# Refining a minibinder against a Bacteroidales polyketide cyclase/dehydrase

The starting design was an 81-residue minibinder with three helices, modelled against a polyketide cyclase/dehydrase from Bacteroidales.

Target sequence, possibly a single domain of the protein: MTTIESTIRQIDYPQQSVYDMLSDLSNIEKVKNMIPEGKVENLVFDTDSISISTPMGAVKLGIVDREEPKMIKFGTQESPVPFSFWVQIMPVTEATSKMKLTIKAELNSFIAGMVKKPLQEGIEKIADALQMIRYE

Starting design: NNEEEDEEAFERFNREFRRRYGEEEEEEEEEEEEEEDEEVEEFLNLMDFLLRRYAKENPLGGFLAAILMLISMIYFIIKFA

Predicted starting complex, target first:
């Protein structure tokens, strides 16, 4: 099991606001038009899941656990490699929060050594992206 | 205050998580890896592209960017598994 954790990020919005945005995958509807045609052939999503079909196969990512307002766990359903992703949210003040991301994937030690650094850089960029959201 | 106590709860959850899953794998990180792989470079360039294209253009674009990045990361892992 390979574990990748982001640095802890401050979010200038209440914990509940962050949770409400990130725990509902249907929020992608508001921005899905930004995806260029041909990049993603079958994008399907609802509150609990998102699926994408590509020539390499389908990837389905779903919310498998919710601990409102502090934690959302995402898991893969149709991946040859089990993959889990956590968003942990804690309040700092009534108007601000901290967020940490964690990824776990089942990789052997050799492959884990090869990909851990790129995955660490990747999770930090995911955290950057989530930090840019306006959680109104 | 309550928020300092909630930060302690966040740290407790995080500490427990690391204790269960991180200890065995962290010891294995000491091996050196040379970065020559074109696949790694392509992956990181894609992550930068997604951040720039989607996260910066729309107040909610960061959510789409994060989802696409996770999916890209899953495909990247699959290539090595």
């Amino acid at each position: 099991m390979t574990t990748i954790e982001s640095t802890i990020r401050q979010i200038d919005y209440p914990q509940q606001s962050v949770y409400d945005m990130l725990s509902d995958l249907s929020n992608i509807e508001k921005v899905k038009n930004m995806i260029p045609e041909g990049k993603v052939e079958n994008l399907v999503f609802d509150t609990d899941s998102i699926s994408i079909s590509t020539p390499m196969g389908a990837v389905k990512l779903g919310i498998v656990d919710r601990e409102e307002p502090k934690m959302i766990k995402f898991g893969t359903q149709e991946s040859p490699v089990p993959f889990s992703f956590w968003v942990q949210i804690m309040p700092v003040t009534e108007a601000t929060s901290k967020m940490k991301l964690t990824i776990k994937a089942e990789l052997n030690s050799f492959i884990a050594g090869m990909v851990k650094k790129p995955l660490q850089e990747g999770i930090e960029k995911i955290a950057d992206a989530l930090q840019m959201i306006r959680y109104e | 205050n309550n928020e300092e106590e909630d930060e302690e709860a966040f740290e407790r959850f995080n500490r427990e998580f690391r204790r269960r899953y991180g200890e065995e794998e962290e010891e294995e990180e000491e091996e050196e890896e040379e970065e020559e792989d074109e696949e790694v470079e392509e992956f990181l360039n894609l992550m930068d592209f997604l951040l720039r294209r989607y996260a910066k253009e729309n107040p909610l674009g960061g959510f789409l960017a994060a989802i696409l990045m996770l999916i890209s990361m899953i495909y990247f892992i699959i290539k090595f598994a």

The binder's third helix lay along a largely hydrophobic surface that included target Leu25, Ile50, Phe83 and Leu119. Its second helix ran beside the target helix bearing Pro118, Lys125 and Ala129, and the connecting loop reached target Met34 and Arg134. Its first helix met target strands around Gln88.

All structures were predicted, and each gain, loss or retention of binding was computed rather than measured. Each candidate was built on the best design so far, called the template. Substitutions always refer to the binder.

## The first and second helices

E11K+F13H+F43D was predicted to be strongly deleterious. Binder Phe43 had rested on target Pro118, whereas aspartate found no steady partner, and the binder shifted. Binder His13 hydrogen-bonded to target Gln88 and touched Lys70, Met71 and Met90, while position 11 stayed unengaged. Replacing a nonpolar contact with a charge plausibly did the damage, although F43D was not tested alone.

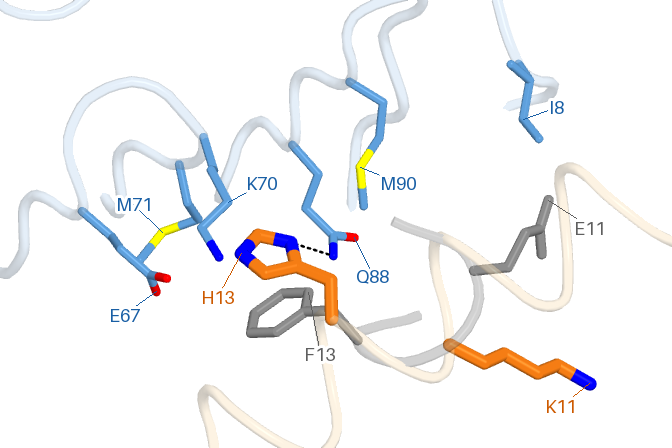
F13H and E11K near target Lys70, Met71, Gln88 and Met90, with old side chains gray, new ones orange and target residues blue. The close-ups each come from a single predicted structure, whose polar contacts are dashed; some don't hold up in repeat predictions, and the text doesn't count them.

A9L+L51F+F80M was predicted to boost binding and became the template. Binder Phe51 kept leucine's contacts with target Asp128, Ala129 and Met132 and added Lys125, whose long aliphatic stem can support an aromatic ring. Binder Met80 retained target Val115 but gave up Met114, and position 9 had no steady contact before or after. No single substitution could be credited.

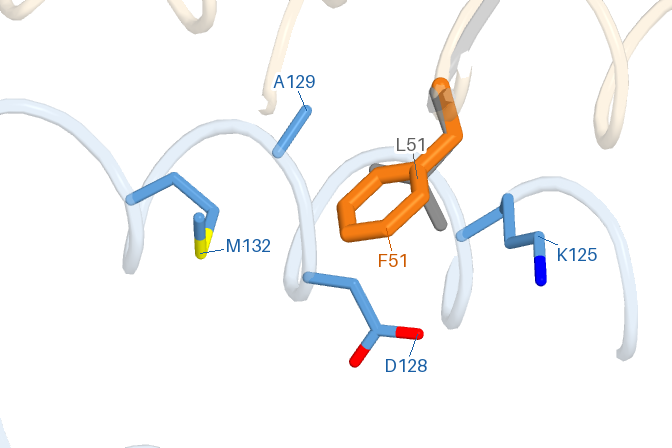
L51F beside target Lys125, Asp128, Ala129 and Met132.

## Along the third helix

F13E+E30V+M69L came out neutral in silico, so the template was kept. Glutamate at binder position 13 lost phenylalanine's contacts with target Gln88 and Met90. The shorter binder Leu69 still reached target Lys125 and Ile126 but no longer Ala129, and position 30 remained free of steady contacts. The lost interactions apparently contributed little.

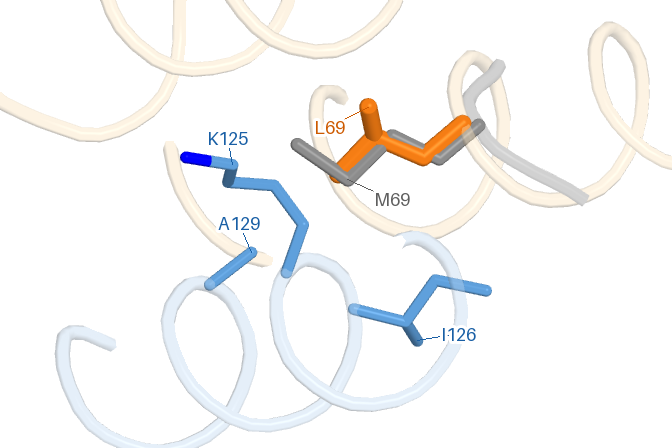
M69L with target Lys125, Ile126 and Ala129.

Computed binding went down with F63Y+I67Y+F76Y. Binder Tyr63 kept its neighbours and added a hydrogen bond to the backbone of target Asp24. Binder Tyr67 exchanged target Ile28 for Leu61 while retaining Ile50, and binder Tyr76 stayed against target Val115, Pro118 and Leu119. Hydroxyl groups must shed water to enter nonpolar surroundings, and the new hydrogen bond may not have repaid that cost.

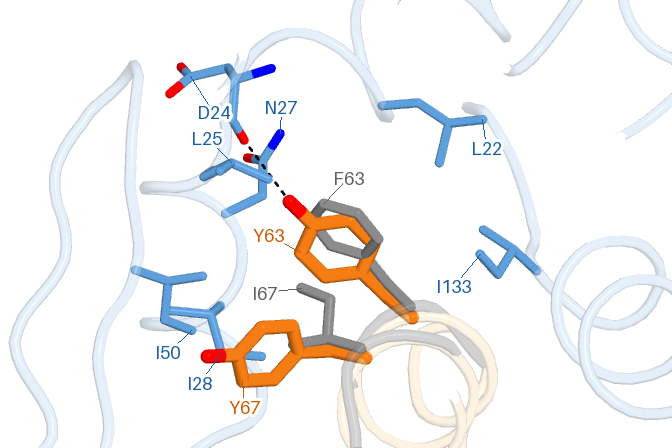
F63Y and I67Y among target Leu22, Asp24, Leu25, Ile28 and Ile50.

F13Y+F51L+Y75L was predicted to be neutral and was not adopted. Binder Leu75 lost tyrosine's hydrogen bonds to target Thr54 and the Gly57 backbone but stayed against Met56, Gly57 and Val59, suggesting that nonpolar contact sufficed there. Binder Tyr13 kept only target Met90. Restoring binder Leu51 removed that position's contact with target Lys125, which cast doubt on Phe51 as the sole source of the earlier gain.

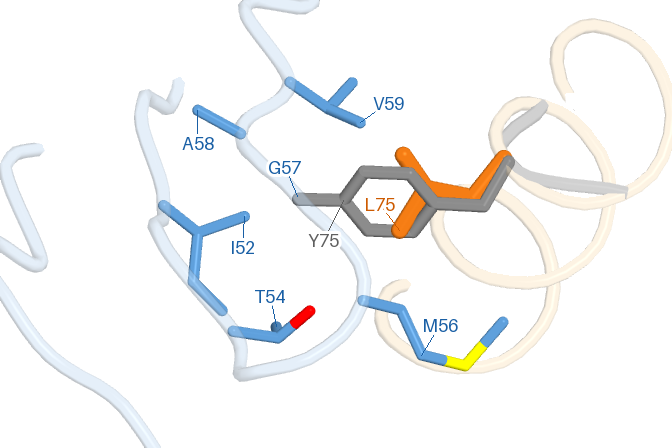
Y75L next to target Thr54, Met56, Gly57 and Val59.

## The connecting loop and the rim

L9I+E30V+L60Q left predicted binding about the same, and the template stood. Binder Leu60 had leaned on target Met21 and Lys30, whereas glutamine only grazed Val31, and neighbouring binder Pro59 lost its backbone hydrogen bond to target Arg134. Binder Ile9 picked up target Met90, and position 30 again found no partner. Either the loop contacts were dispensable or small gains elsewhere offset them.

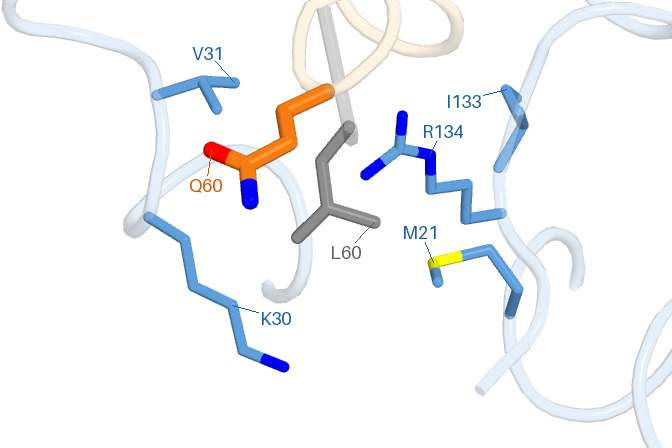
L60Q near target Met21, Lys30, Val31 and Arg134.

N14L+A55I+I78L underperformed the template in silico. Binder Ile55 added target Met132 to Ala129, binder Leu78 added target Val81 to Pro80, and position 14 stayed unengaged. Binder Tyr75 lost its hydrogen bonds, but their removal had been tolerated in the Y75L candidate. The contacts did not clearly explain the decline.

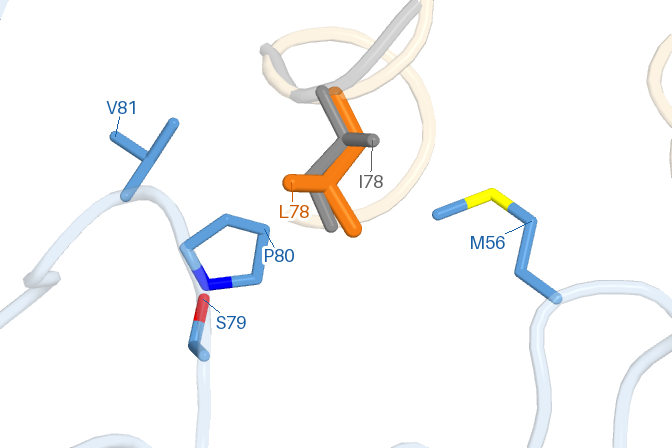
I78L beside target Met56, Ser79, Pro80 and Val81.

F13T+N58M+L60F was expected to reduce affinity. Binder Thr13 lost target Gln88 and Met90, while binder Met58 touched target Met34 as asparagine had. Binder Phe60 kept target Met21 but traded Lys30 for Arg134. Since position 13 had lost its contacts without penalty before, the loop substitutions were likelier causes. Asparagine readily adopts turn conformations that suit methionine less well.

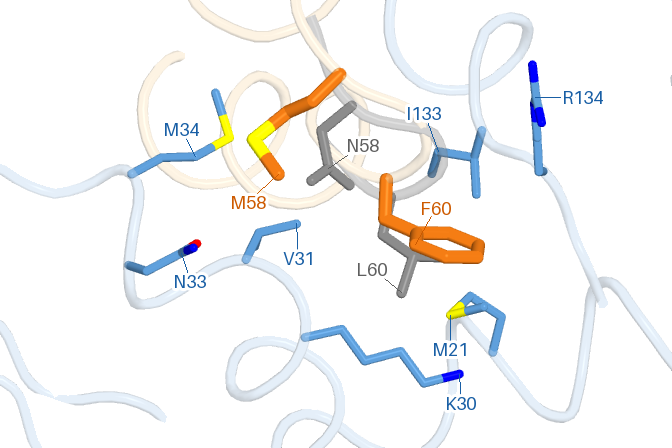
L60F and N58M with target Met21, Lys30, Met34 and Arg134.

F17L+E29W+Y54W was predicted to diminish binding. Binder Trp54 hydrogen-bonded to the backbone of target Met34 and exchanged Ile35 for Pro36. Binder Trp29 newly reached target Lys116, while position 17 remained in only faint contact around target Gln88. Binder Tyr75 again lost its hydrogen bonds. The bulky rings may have altered how the binder sat, but no individual contact accounted for the result.

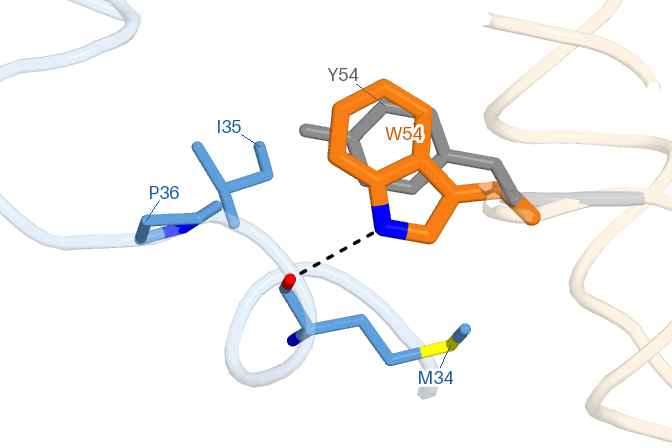
Y54W against target Met34, Ile35 and Pro36.

## The central face and its neighbours

E24D+E27D+L70K sent computed binding sharply down. The candidate could not be placed reliably on the target, so its contacts were unknown. Binder Leu70 had nestled among target Leu61, Phe83, Phe85 and Ile126, none of which could balance a lysine's charge. The other substitutions were conservative changes at unengaged loop positions, making L70K the probable cause.

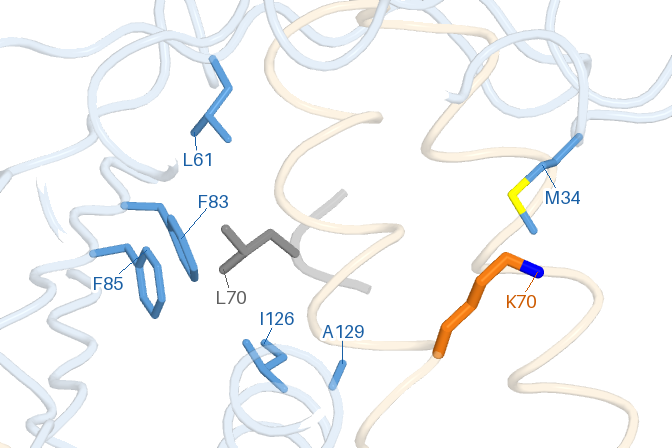
L70K, laid onto the earlier design's pose, among target Leu61, Phe83, Phe85 and Ile126.

D6V+F63S+M73V was expected to reduce affinity greatly, and it too yielded no trustworthy binding arrangement. In the template, binder Phe63 had contacted target Leu22, Leu25, Asn27, Ile28 and Ile133, and binder Met73 had reached target Phe83, Ile103, Leu119 and Gly122. Binder Asp6 had no steady partner. Serine and valine were probably too short to fill these hydrophobic sites, though their effects could not be separated.

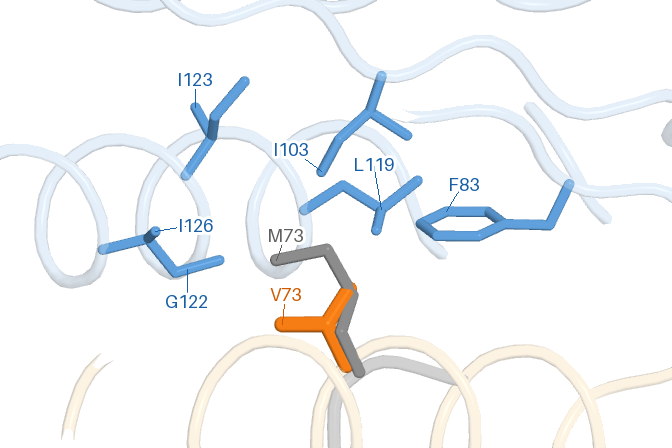
M73V with target Phe83, Ile103, Leu119 and Gly122.

For F13T+L44Y+L60Q the prediction was neutral, and the template stayed. Binder Tyr44 met target Pro118 and Glu121 just as leucine had, suggesting room for a ring but little reward. Binder Thr13 and Gln60 shed the same contacts as before. Tolerance of F13T here strengthened the suspicion that N58M or L60F had caused the earlier decline.

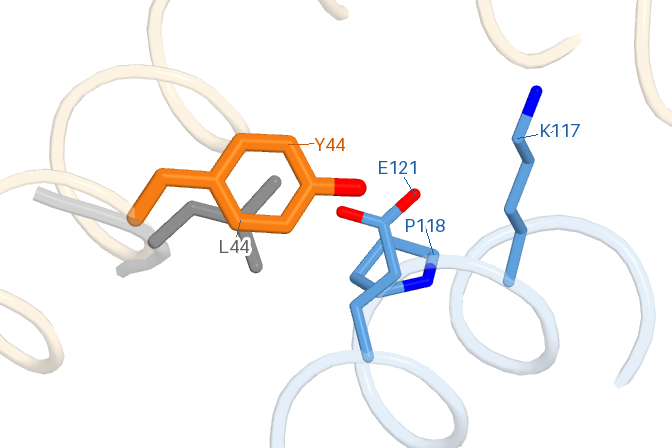
L44Y beside target Lys117, Pro118 and Glu121.

D6V+R53W+L70I was predicted to be deleterious. Binder Ile70 retained target Leu61, Phe83 and Phe85 but lost Ile126. Binder Trp53 merely brushed target Met34, whose backbone had accepted a hydrogen bond from the arginine, and position 6 stayed unengaged. Isoleucine branches closer to the backbone than leucine and may have fitted less well, but the missing hydrogen bond could also have mattered.

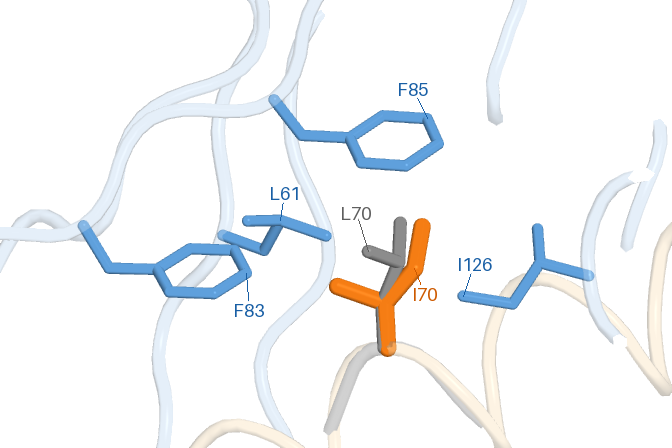
L70I among target Leu61, Phe83, Phe85 and Ile126.

F17T+G62E+A65L underperformed by a wide margin in silico. Binder Gly62 and Ala65 had both sat lightly against target Ala129. Now binder Glu62 pressed on target Met132 and Ile133, and binder Leu65 on target Ala129, while nearby loop contacts rearranged. Binder Thr17 skimmed target Lys70 instead of Gln88. Extra bulk, including a charge beside nonpolar residues, probably disturbed the close approach of the third helix.

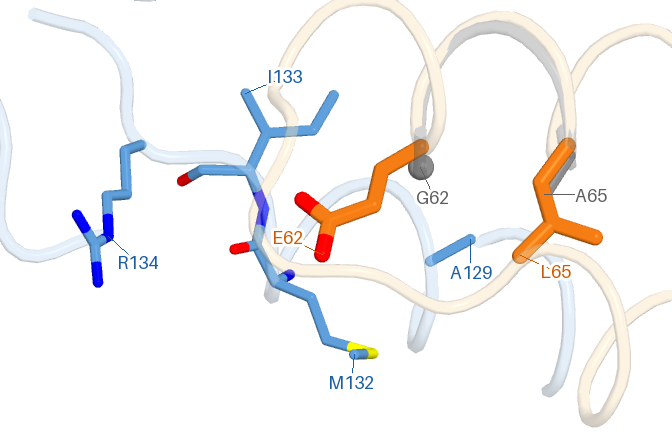
G62E and A65L facing target Ala129, Met132, Ile133 and Arg134.

## The C-terminal tip

K56L+I78Y+A81Q was expected to enhance affinity and became the template, carrying A9L+L51F+F80M with it. Binder Leu56 settled against target Met132, which lysine had only grazed. Binder Tyr78 covered target Val81 as well as Pro80. Where alanine had made little contact, binder Gln81 hydrogen-bonded to the backbone of target Glu106 and lay against Asn108 and Ile111. Any of these could have helped, though reaching target Val81 seemed insufficient in itself, since I78L had done so too.

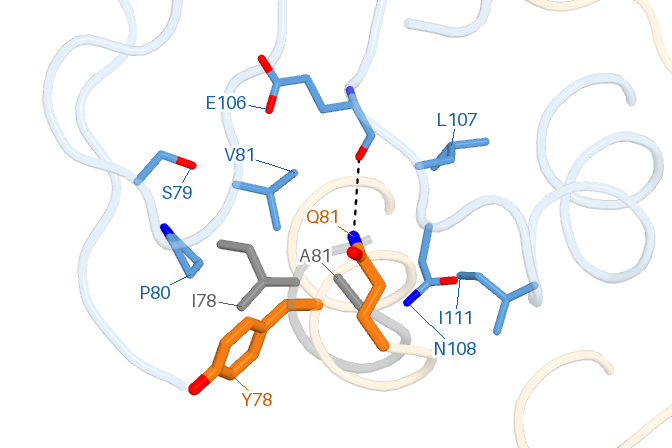
A81Q and I78Y with target Pro80, Val81, Glu106, Asn108 and Ile111.

## The middle of the second helix

M47Q+N58M+L68I was predicted to diminish binding severely relative to the new template. Binder Met47 had spanned target Gly122, Lys125 and Ile126, whereas the more polar glutamine kept only Lys125. Binder Ile68 lost leucine's faint contact with target Ile52. Binder Met58 stayed beside target Met34, but binder Arg53 lost its hydrogen bond there and binder Tyr54 lost target Ile35. Neutral candidates had also shed contacts at position 47, so added polarity or a disturbed loop seemed a better explanation than those losses alone.

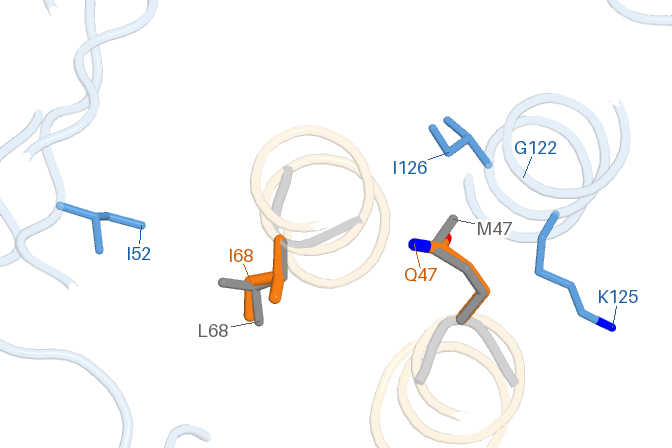
M47Q and L68I near target Ile52, Gly122, Lys125 and Ile126.

## The interface as a whole

The best design combined A9L+L51F+F80M with K56L+I78Y+A81Q. It far outperformed the starting design in silico, and its interface was predicted with confidence.

Final design: NNEEEDEELFERFNREFRRRYGEEEEEEEEEEEEEEDEEVEEFLNLMDFLFRRYALENPLGGFLAAILMLISMIYFIYKMQ

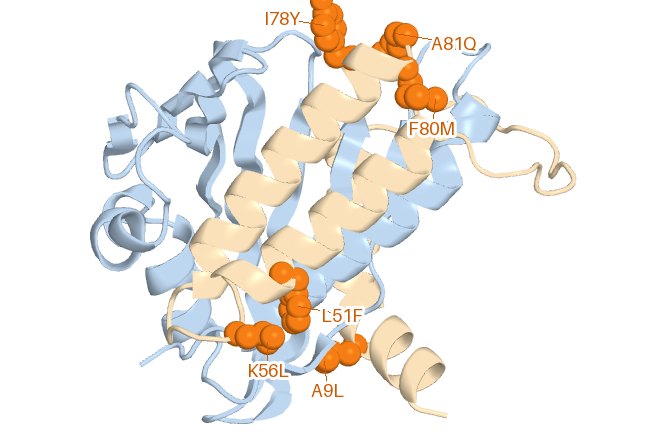
The final complex, with the target pale blue, the binder pale orange and side chains that differ from the start shown as orange spheres.

The predictions favored a closely fitted hydrophobic third helix, although grouped substitutions made each positional preference an inference. Its apparent anchors were binder Phe63 near target Leu25 and Ile28, binder Leu70 against target Phe83 and Phe85, and the long binder Met73 reaching target Ile103 and Leu119. Around them, the models preferred small residues at binder positions 62 and 65, a nonpolar Met47, and retention of Arg53, Tyr54 and Asn58.

Predicted gains came at the edges, in combinations that placed hydrophobic binder residues 51 and 56 by target Met132, an aromatic residue 78 over target Pro80, and a hydrogen-bonding residue 81 by target Glu106. Binder positions 13, 44, 69 and 75 tolerated some variation, and position 60 accepted glutamine. The predictions argued against shrinking the anchors, crowding the start of the third helix, and putting charges or hydroxyl groups against the target's nonpolar core, even where a new hydrogen bond formed.